The surface that the binder covered on the archaeal large ribosomal subunit protein uL24 ran from a short helical stretch across to neighbouring loops and strands. It presented an exposed phenylalanine and a histidine, bordered by positively charged side chains. The starting binder, a 66-residue miniprotein, laid its first and third helices against this patch. All structures and effects on binding described here were computed predictions, not measurements.

Target sequence: MNNKFSSQWNRSTQTRKQRKYRHNAPLNVRQRFLAAPLAEALRKKYGKRTAQVRKGDTVTILRGQFNKHKGKVDRVDIKRSRIFIEGAQTIKRDGSKILYPIHASKVRIEDLVLEDKKRKAMFEVKK

Starting binder: DEELLFRYEQEMKRIVVRGVERGYSKREIIRRLRRFWRFAISQVDDPEIIRDLNRFFRMSVRIVLQ

A model of the two together, with the target as the first chain:
Amino acid sequence: MNNKFSSQWNRSTQTRKQRKYRHNAPLNVRQRFLAAPLAEALRKKYGKRTAQVRKGDTVTILRGQFNKHKGKVDRVDIKRSRIFIEGAQTIKRDGSKILYPIHASKVRIEDLVLEDKKRKAMFEVKK
Amino acid sequence: DEELLFRYEQEMKRIVVRGVERGYSKREIIRRLRRFWRFAISQVDDPEIIRDLNRFFRMSVRIVLQ
């Protein structure tokens, strides 16, 4: 019966506290730094306060030199927790344009792209 | 200013990520994170930068505790 679980998995029980930091935790932790608050309309619509920023999302920049700029996310750098937003660019020495990297903590998501089935499923369930 | 803020935010993130990689407890990671955060806010006078650093510190603690 179930009352004997404590006798033979004492080593497993001791490692439970260490598993708070999961062996894949660096990737999961890095992804959490890509979370941005949802605009009020989205919070009411989907019952969530934040989401991880993805390519194609529409965001408003809240701080920095591009403050109040609204644009679509061109790409995401998970390693550095930076996003690249259309229209938020700088000009290189050779005259070419590059998107200026913006930290995800400085933006708000105004519109979500739900083409990915896994992402879409995350937003179909109310709070 | 803005570059300095990015450098401090990146360092707070590194403290969290490397702390997890090295197997530090949540308490140890937060202690190191708080120590750096106090250093960073002591290096700047701009209230907006301090406010951004405080927001990033609180977010980083929240991530550790999840």

Each round made one or two swaps in the incumbent, the best binder found up to that point, and compared the variant with it.

Round 1 combined Arg27Val and Phe56Pro. The binder's Arg27, in the second helix, had no lasting contact with the target, while Phe56, in the third, rested against the target's Phe33 and His103. Introducing the pair lowered the predicted affinity. The variant could not be placed reliably on the target. Proline removes an aromatic face and disrupts helical hydrogen bonding, making it the likelier cause, though the swaps were not separated.

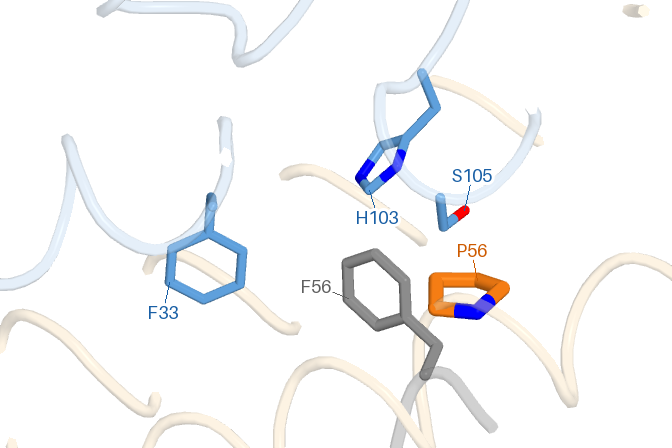
Phe56Pro beside the target's Phe33, His103 and Ser105, with the old side chain gray, the new one orange and target residues blue. Dashes in these pictures mark polar contacts in a single prediction; only those that persist from model to model count as bonds in the text.

Round 2 tried Glu9Gln and Ile63Gly. Glu9, in the first helix, only grazed the target's His103 and Lys106. Ile63, in the third, lay against the target's Arg32 and Phe33, and its backbone hydrogen-bonded to Arg32. With these swaps, the modelled binder ended up binding far worse, and no dependable binding position emerged. Glycine offers no side chain for packing and favors helices poorly, but the lost charge at position 9 may also have mattered.

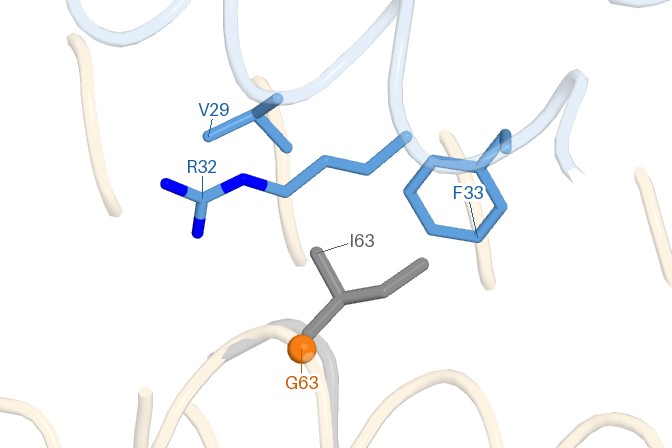
Ile63Gly near the target's Val29, Arg32 and Phe33, with the variant laid onto the earlier design's pose.

Round 3 made the single swap Arg14Asn, at a first-helix position with no persistent target contact. There was reason to expect much stronger binding, and the variant became the incumbent. Asn14 made no steady contact either, but other binder residues adjusted. Glu2 settled against the target's Gly64, Glu9 formed a salt bridge with Lys106, and Gln10 met His103, while Lys13 lost hydrogen bonds to the target's Ser81 and Lys79 backbone. Removing a positive charge may have eased the approach to a positive surface, although no contact at position 14 explained the gain.

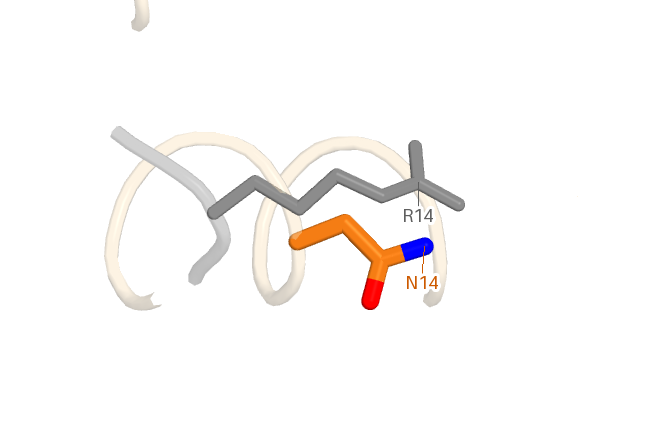
Arg14Asn, with no target residue close enough to be drawn.

Round 4 paired Ser60Leu with Gln66Tyr. Ser60, in the third helix, touched the target's Phe33, and the terminal Gln66 leaned on its Arg32. The predicted effect was a much looser hold, with the variant's placement left uncertain. Leucine may have been too large for the space that serine occupied beside Phe33, though the tyrosine could not be ruled out.

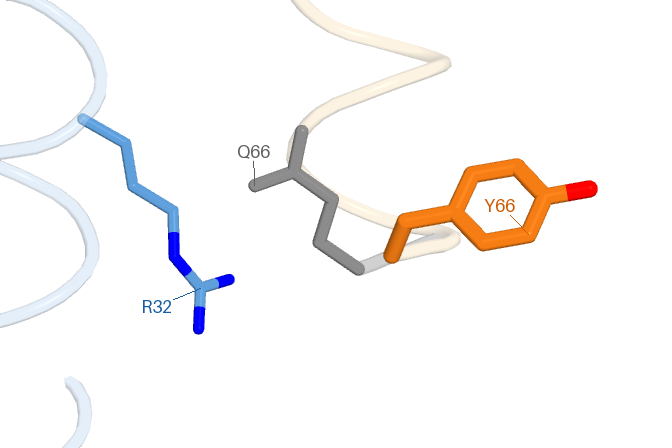
Gln66Tyr beside the target's Arg32, with the variant laid onto the earlier design's pose.

Round 5 tested Phe6Arg. In the first helix, Phe6 lay across the target's Pro101 and His103. Against the incumbent, the swap likely lost on predicted binding. Arg6 instead touched and hydrogen-bonded to the target's Tyr100, while the binder's Gln10 left His103 and bonded to Arg82. The new polar contacts apparently did not replace a flat ring fitted against proline and histidine.

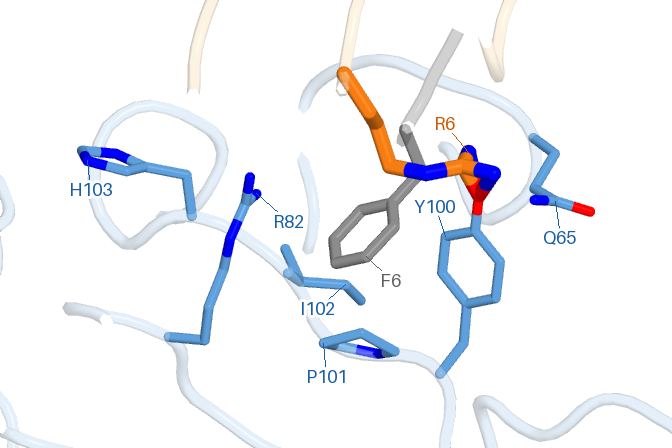
Phe6Arg among target residues including Tyr100, Pro101, Ile102 and His103.

Round 6 combined Phe6Ile and Glu9Arg. Besides the contacts of Phe6 with the target's Pro101 and His103, this involved those of Glu9, which touched His103 and paired with Lys106. Introducing the two swaps sharply lowered the computed affinity, and the model gave no trustworthy arrangement of the complex. Arginine would put a positive charge opposite the lysine, and isoleucine lacks a flat ring, so either could have contributed.

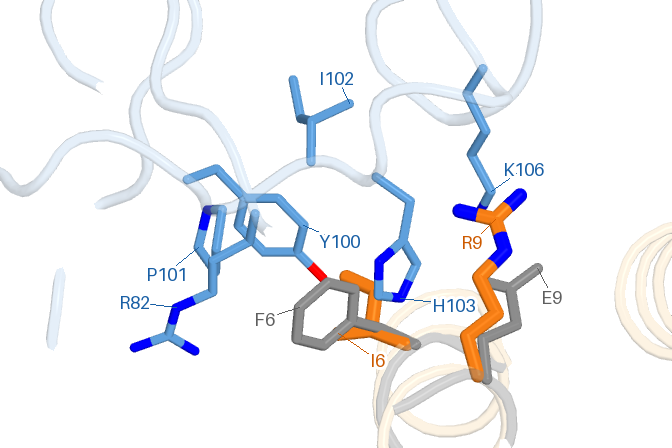
Glu9Arg and Phe6Ile near the target's Pro101, His103 and Lys106, with the variant laid onto the earlier design's pose.

Round 7 brought in Lys13Ile and Gln66Phe. Lys13, in the first helix, lay against the target's Phe33 and Ser81 and hydrogen-bonded to the backbone of its Arg80, while Gln66 rested on Arg32. The binder ended up with better predicted binding, and both swaps were carried forward in a new incumbent. Ile13 touched Phe33, Ser81 and now His103, whereas Phe66 only brushed Arg32. The binder's Phe6 also reached the target's Ile102, though Gln10 lost its packing with His103 and Val20 with Val29. An uncharged, hydrophobic side chain between the two target rings was a plausible benefit, but neither swap was tested alone.

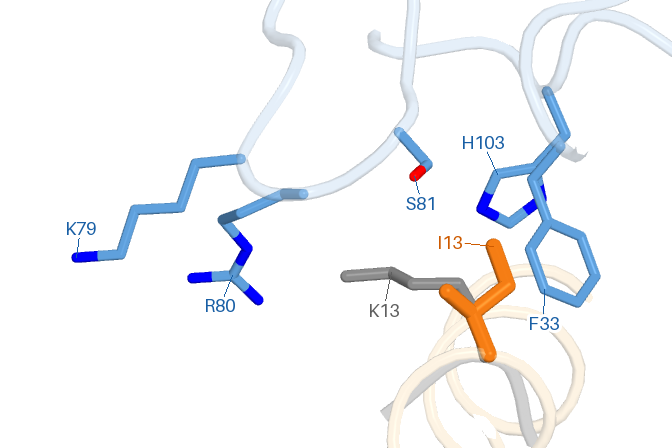
Lys13Ile among the target's Phe33, Arg80, Ser81 and His103.

Round 8 tried Glu9Gln with Met59Phe. Glu9 now touched and hydrogen-bonded to the target's His103 as well as pairing with Lys106, and Met59, in the third helix, spanned the target's Phe33 and Ser105. There was reason to expect weaker binding. Gln9 kept the hydrogen bond but not the salt bridge, which the binder's Glu2 took over. Phe59 retained only Phe33, and the binder's Ile13 drew away from His103. Both the missing charge and the exchange of a flexible chain for a rigid ring were possible causes.

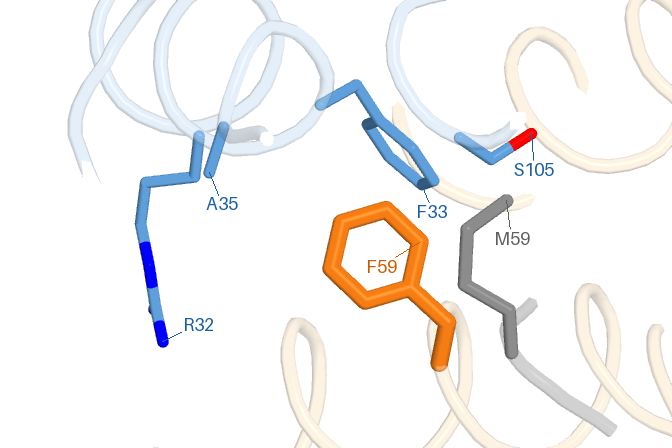
Met59Phe near the target's Arg32, Phe33, Ala35 and Ser105.

Round 9 combined Ile13Met and Tyr24Arg. Ile13 sat against the target's Phe33, Ser81 and His103, while Tyr24, in a binder loop, had no regular partner on the target. The predicted hold became much looser. Met13 reached Arg80 in place of His103, and Arg24 remained out of steady contact. The binder's Glu2 lost its contact with Gly64 and its bond to Gln65, and Phe6 left Ile102. Methionine may have seated the first helix less well, but the added positive charge could have shared the blame.

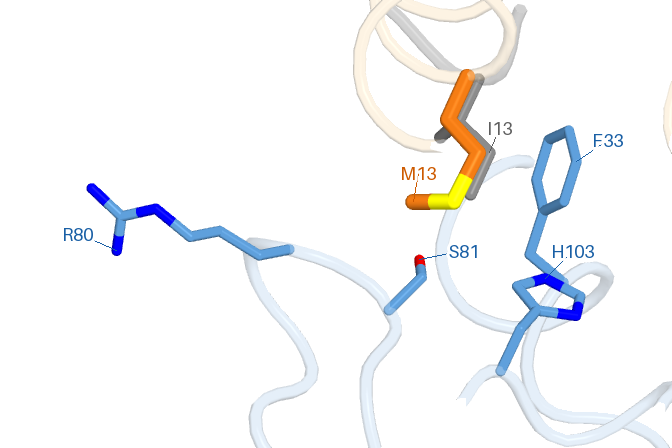
Ile13Met beside the target's Phe33, Arg80, Ser81 and His103.

Round 10 tested Glu9Thr alone, replacing the glutamate that engaged the target's His103 and Lys106. Against the incumbent, it likely lost by a wide margin in predicted binding. Thr9 still touched and hydrogen-bonded to His103, but the salt bridge was gone and the binder shifted. Its Glu2 abandoned the target's Gly64 and Gln65 to pair with Lys106, and its Leu5 and Gln10 found new contacts. This suggested that hydrogen bonding alone was insufficient at position 9, and that a negative charge reaching Lys106 helped position the helix.

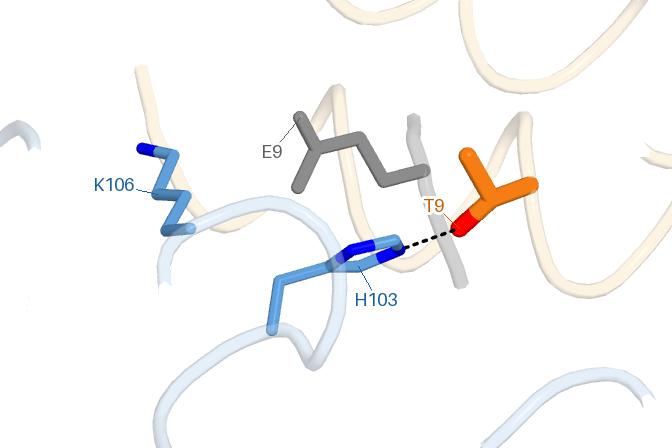
Glu9Thr beside the target's His103 and Lys106.

Round 11 made the swap Glu2Asp. Near the start of the first helix, Glu2 lay along the target's Gly64 and Gln65 and hydrogen-bonded to the Gln65 backbone. Introducing aspartate kept the predicted affinity about the same, so the incumbent stayed. Asp2 preserved these contacts, and the binder's Val20 picked up the target's Pro26. Either length of acidic side chain seemed to serve.

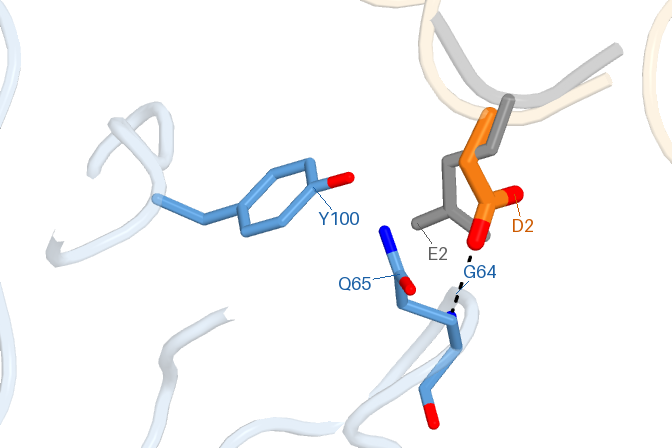
Glu2Asp near the target's Gly64, Gln65 and Tyr100.

Round 12 tried Phe56Arg, replacing the ring that rested on the target's Phe33 and His103. The modelled binder ended up binding worse. Arg56 kept His103 and hydrogen-bonded to the target's Ser105 but no longer touched Phe33. The binder's Glu9 also lost its hydrogen bond to His103, and Ile13 its contact with Ser81. As at position 6, a new polar bond seemed poor compensation for aromatic packing.

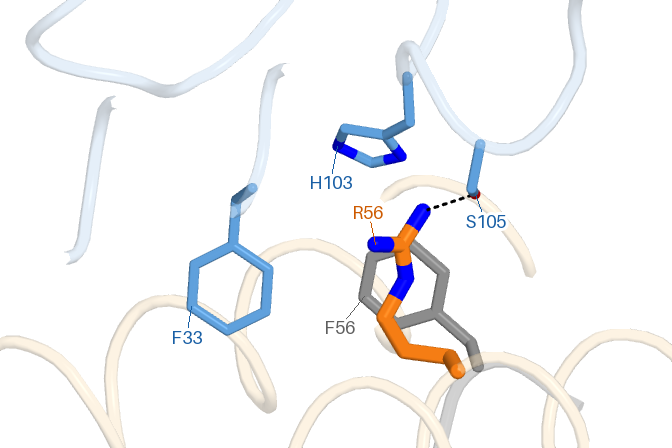
Phe56Arg beside the target's Phe33, His103 and Ser105.

Round 13 paired Ile13Val with Phe56Trp. Both original residues touched the target's Phe33 and His103, and Ile13 also met Ser81. There was reason to expect much weaker binding. Val13 reached only Phe33. Trp56 kept both rings and extended to the target's Ser105, while the binder's Met59 lost that serine and Val20 lost the target's Ala25. Shrinking one hydrophobic residue and enlarging another may have spoiled a close fit, though their separate effects were unknown.

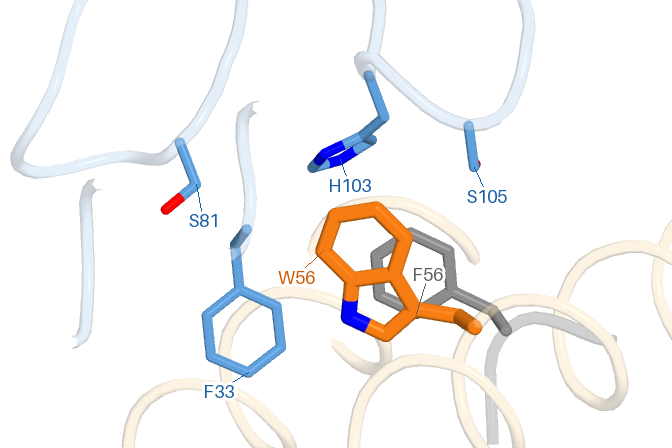
Phe56Trp among the target's Phe33, Ser81, His103 and Ser105.

Round 14 combined Arg55Tyr and Met59Thr in the third helix. Arg55 lay against the target's Arg63 despite their like charges, and Met59 touched the target's Phe33 and Ser105. The computed effect was a looser hold. Tyr55 stayed against Arg63, met Ser105 and hydrogen-bonded to its backbone, whereas Thr59 lost Phe33 and scarcely reached Ser105. Any benefit from removing the repulsion was perhaps outweighed by the loss of methionine's long nonpolar chain.

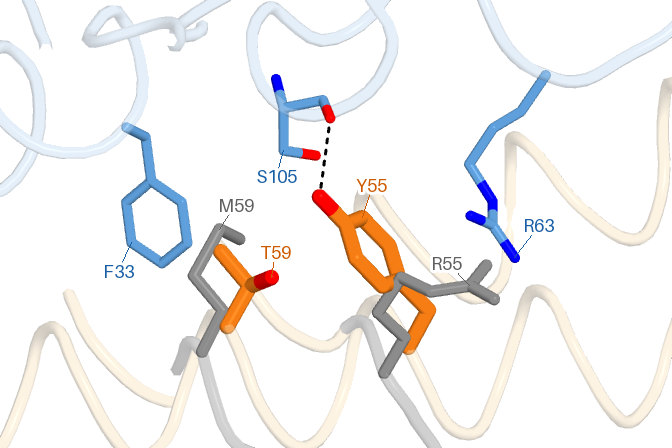
Arg55Tyr and Met59Thr near the target's Phe33, Arg63 and Ser105.

Round 15 tested Phe66Ala, at the terminal residue that only brushed the target's Arg32. Against the incumbent, it likely tied on predicted binding and was not kept. Ala66 made similarly faint contact, and the binder's Val20 gained the target's Pro26. The ring thus appeared dispensable, which pointed to Ile13 as the likelier source of the gain in round 7.

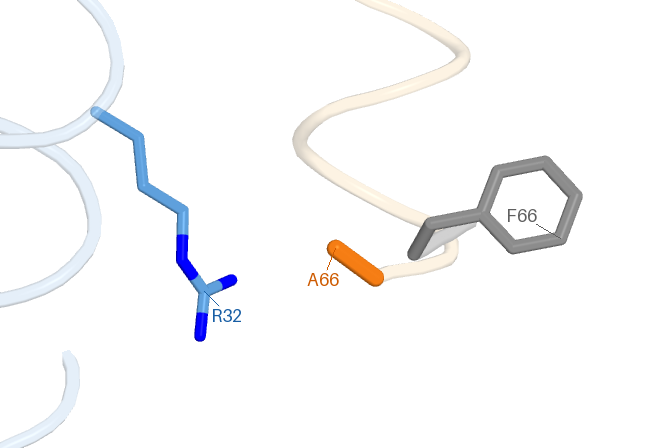
Phe66Ala beside the target's Arg32.

Round 16 made the swap Glu28Met, at a second-helix position lacking any stable target contact. Introducing methionine left the predicted affinity about level, and the incumbent stood. Met28 found no steady partner either, although the binder's Val20 again met the target's Pro26. Charge and hydrophobicity probably mattered little at this position outside the interface.

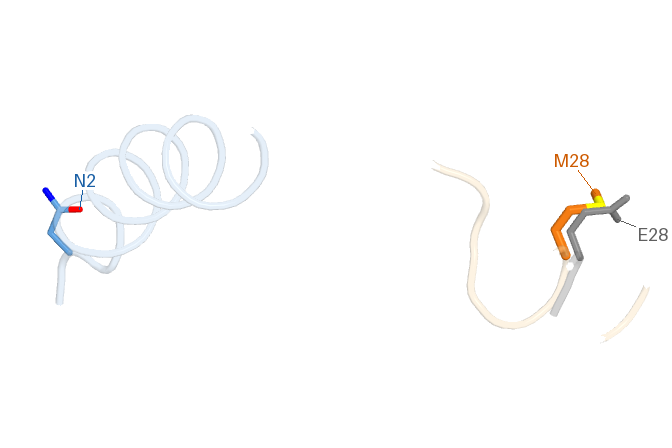
Glu28Met with the target's Asn2.

Round 17 paired Ser25Asp, in a binder loop, with Arg31Phe, in the second helix. Neither original residue consistently touched the target. The modelled binder ended up binding about as well as before, and the swaps were not retained. Both new residues stayed out of lasting contact. Since the pair made the binder more negative without benefit, overall charge alone seemed insufficient to explain round 3.

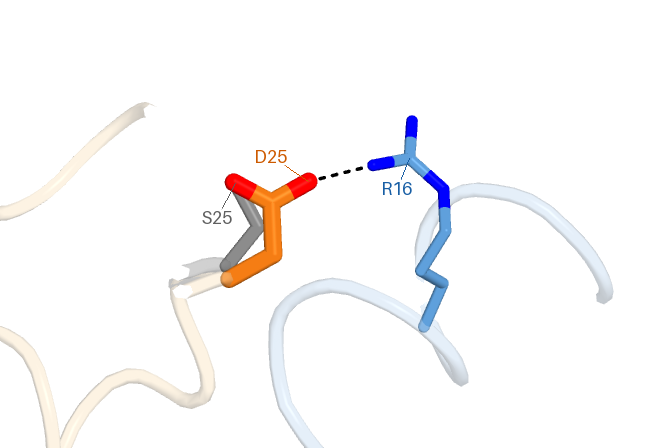
Ser25Asp and the target's Arg16, with the old binder laid onto the new pose.

Round 18 tried Arg31Tyr alone, at that same noncontacting position. There was reason to expect neither stronger nor weaker binding, so the incumbent remained. Tyr31 formed no persistent contact, while the binder's Val20 added the target's Pro26. An aromatic ring evidently offered little where it had nothing to lie against.

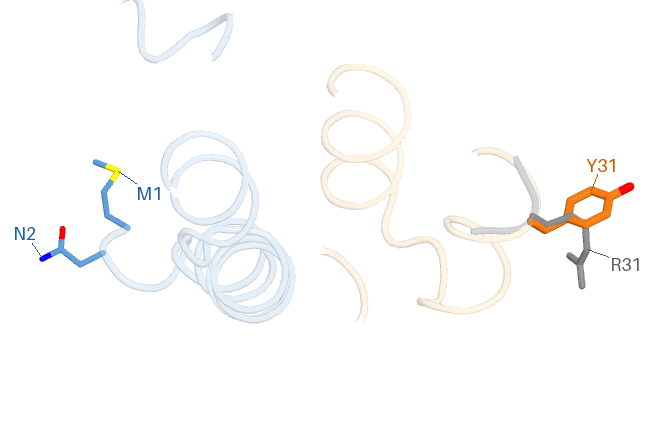
Arg31Tyr near the target's Met1 and Asn2.

Round 19 combined Glu9Gln and Ser60Pro. Glu9 held the target's His103 and Lys106, and Ser60 touched its Phe33. The predicted hold was far looser. Gln9 still touched His103 but lost both the hydrogen bond and the salt bridge, while Pro60 stayed against Phe33. The binder's Glu2, Phe6 and Ile13 each shed a contact, and its Val17 gained the target's Pro26 and Val29. The neutralized glutamate and a proline within the third helix were both plausible causes.

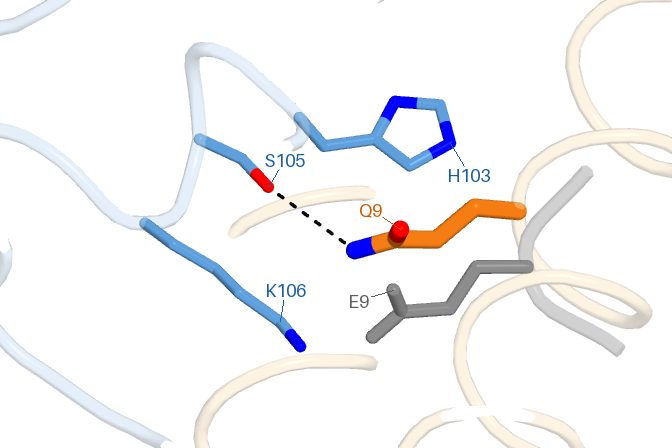
Glu9Gln near the target's His103, Ser105 and Lys106.

The best design overall was the incumbent from round 7, carrying Arg14Asn, Lys13Ile and Gln66Phe. It was predicted to bind far better than the starting binder, through a confidently modelled interface.

Final binder: DEELLFRYEQEMINIVVRGVERGYSKREIIRRLRRFWRFAISQVDDPEIIRDLNRFFRMSVRIVLF

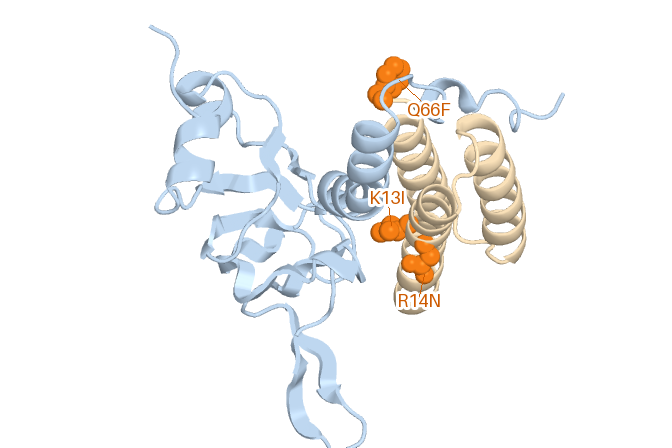
The whole final complex, with the target pale blue, the binder pale orange and the side chains that differ from the start as orange spheres.

The predictions favored a closely fitted hydrophobic cover over the target's Phe33 and His103. The binder's Ile13 and Phe56 touched both rings, Val16, Met59, Ser60 and Ile63 surrounded Phe33, and Phe6 lay along the target's Pro101, Ile102 and His103. Phenylalanine was preferred to arginine at positions 6 and 56. Isoleucine at 13, flexible methionine at 59 and small serine at 60 also appeared suitable, although that evidence came from paired swaps.

Around this centre, the predictions favored acidic side chains, most clearly glutamate at binder position 9, facing the target's Lys106 and His103. Either acid served at position 2, beside the target's Gly64 and Gln65. The binder's Glu21 and Asp52 paired with the target's Arg30 and Arg63, respectively, but were never varied. Asparagine was strongly preferred to arginine at position 14 despite making no steady contact, whereas binder positions 25, 28, 31 and 66 tolerated the substitutions that were predicted to tie. The changes to avoid, on these predictions, were removing or reversing the charge at position 9, trading the contacting phenylalanines for arginine and, less certainly, resizing the side chains around Phe33 or putting proline or glycine into the third helix.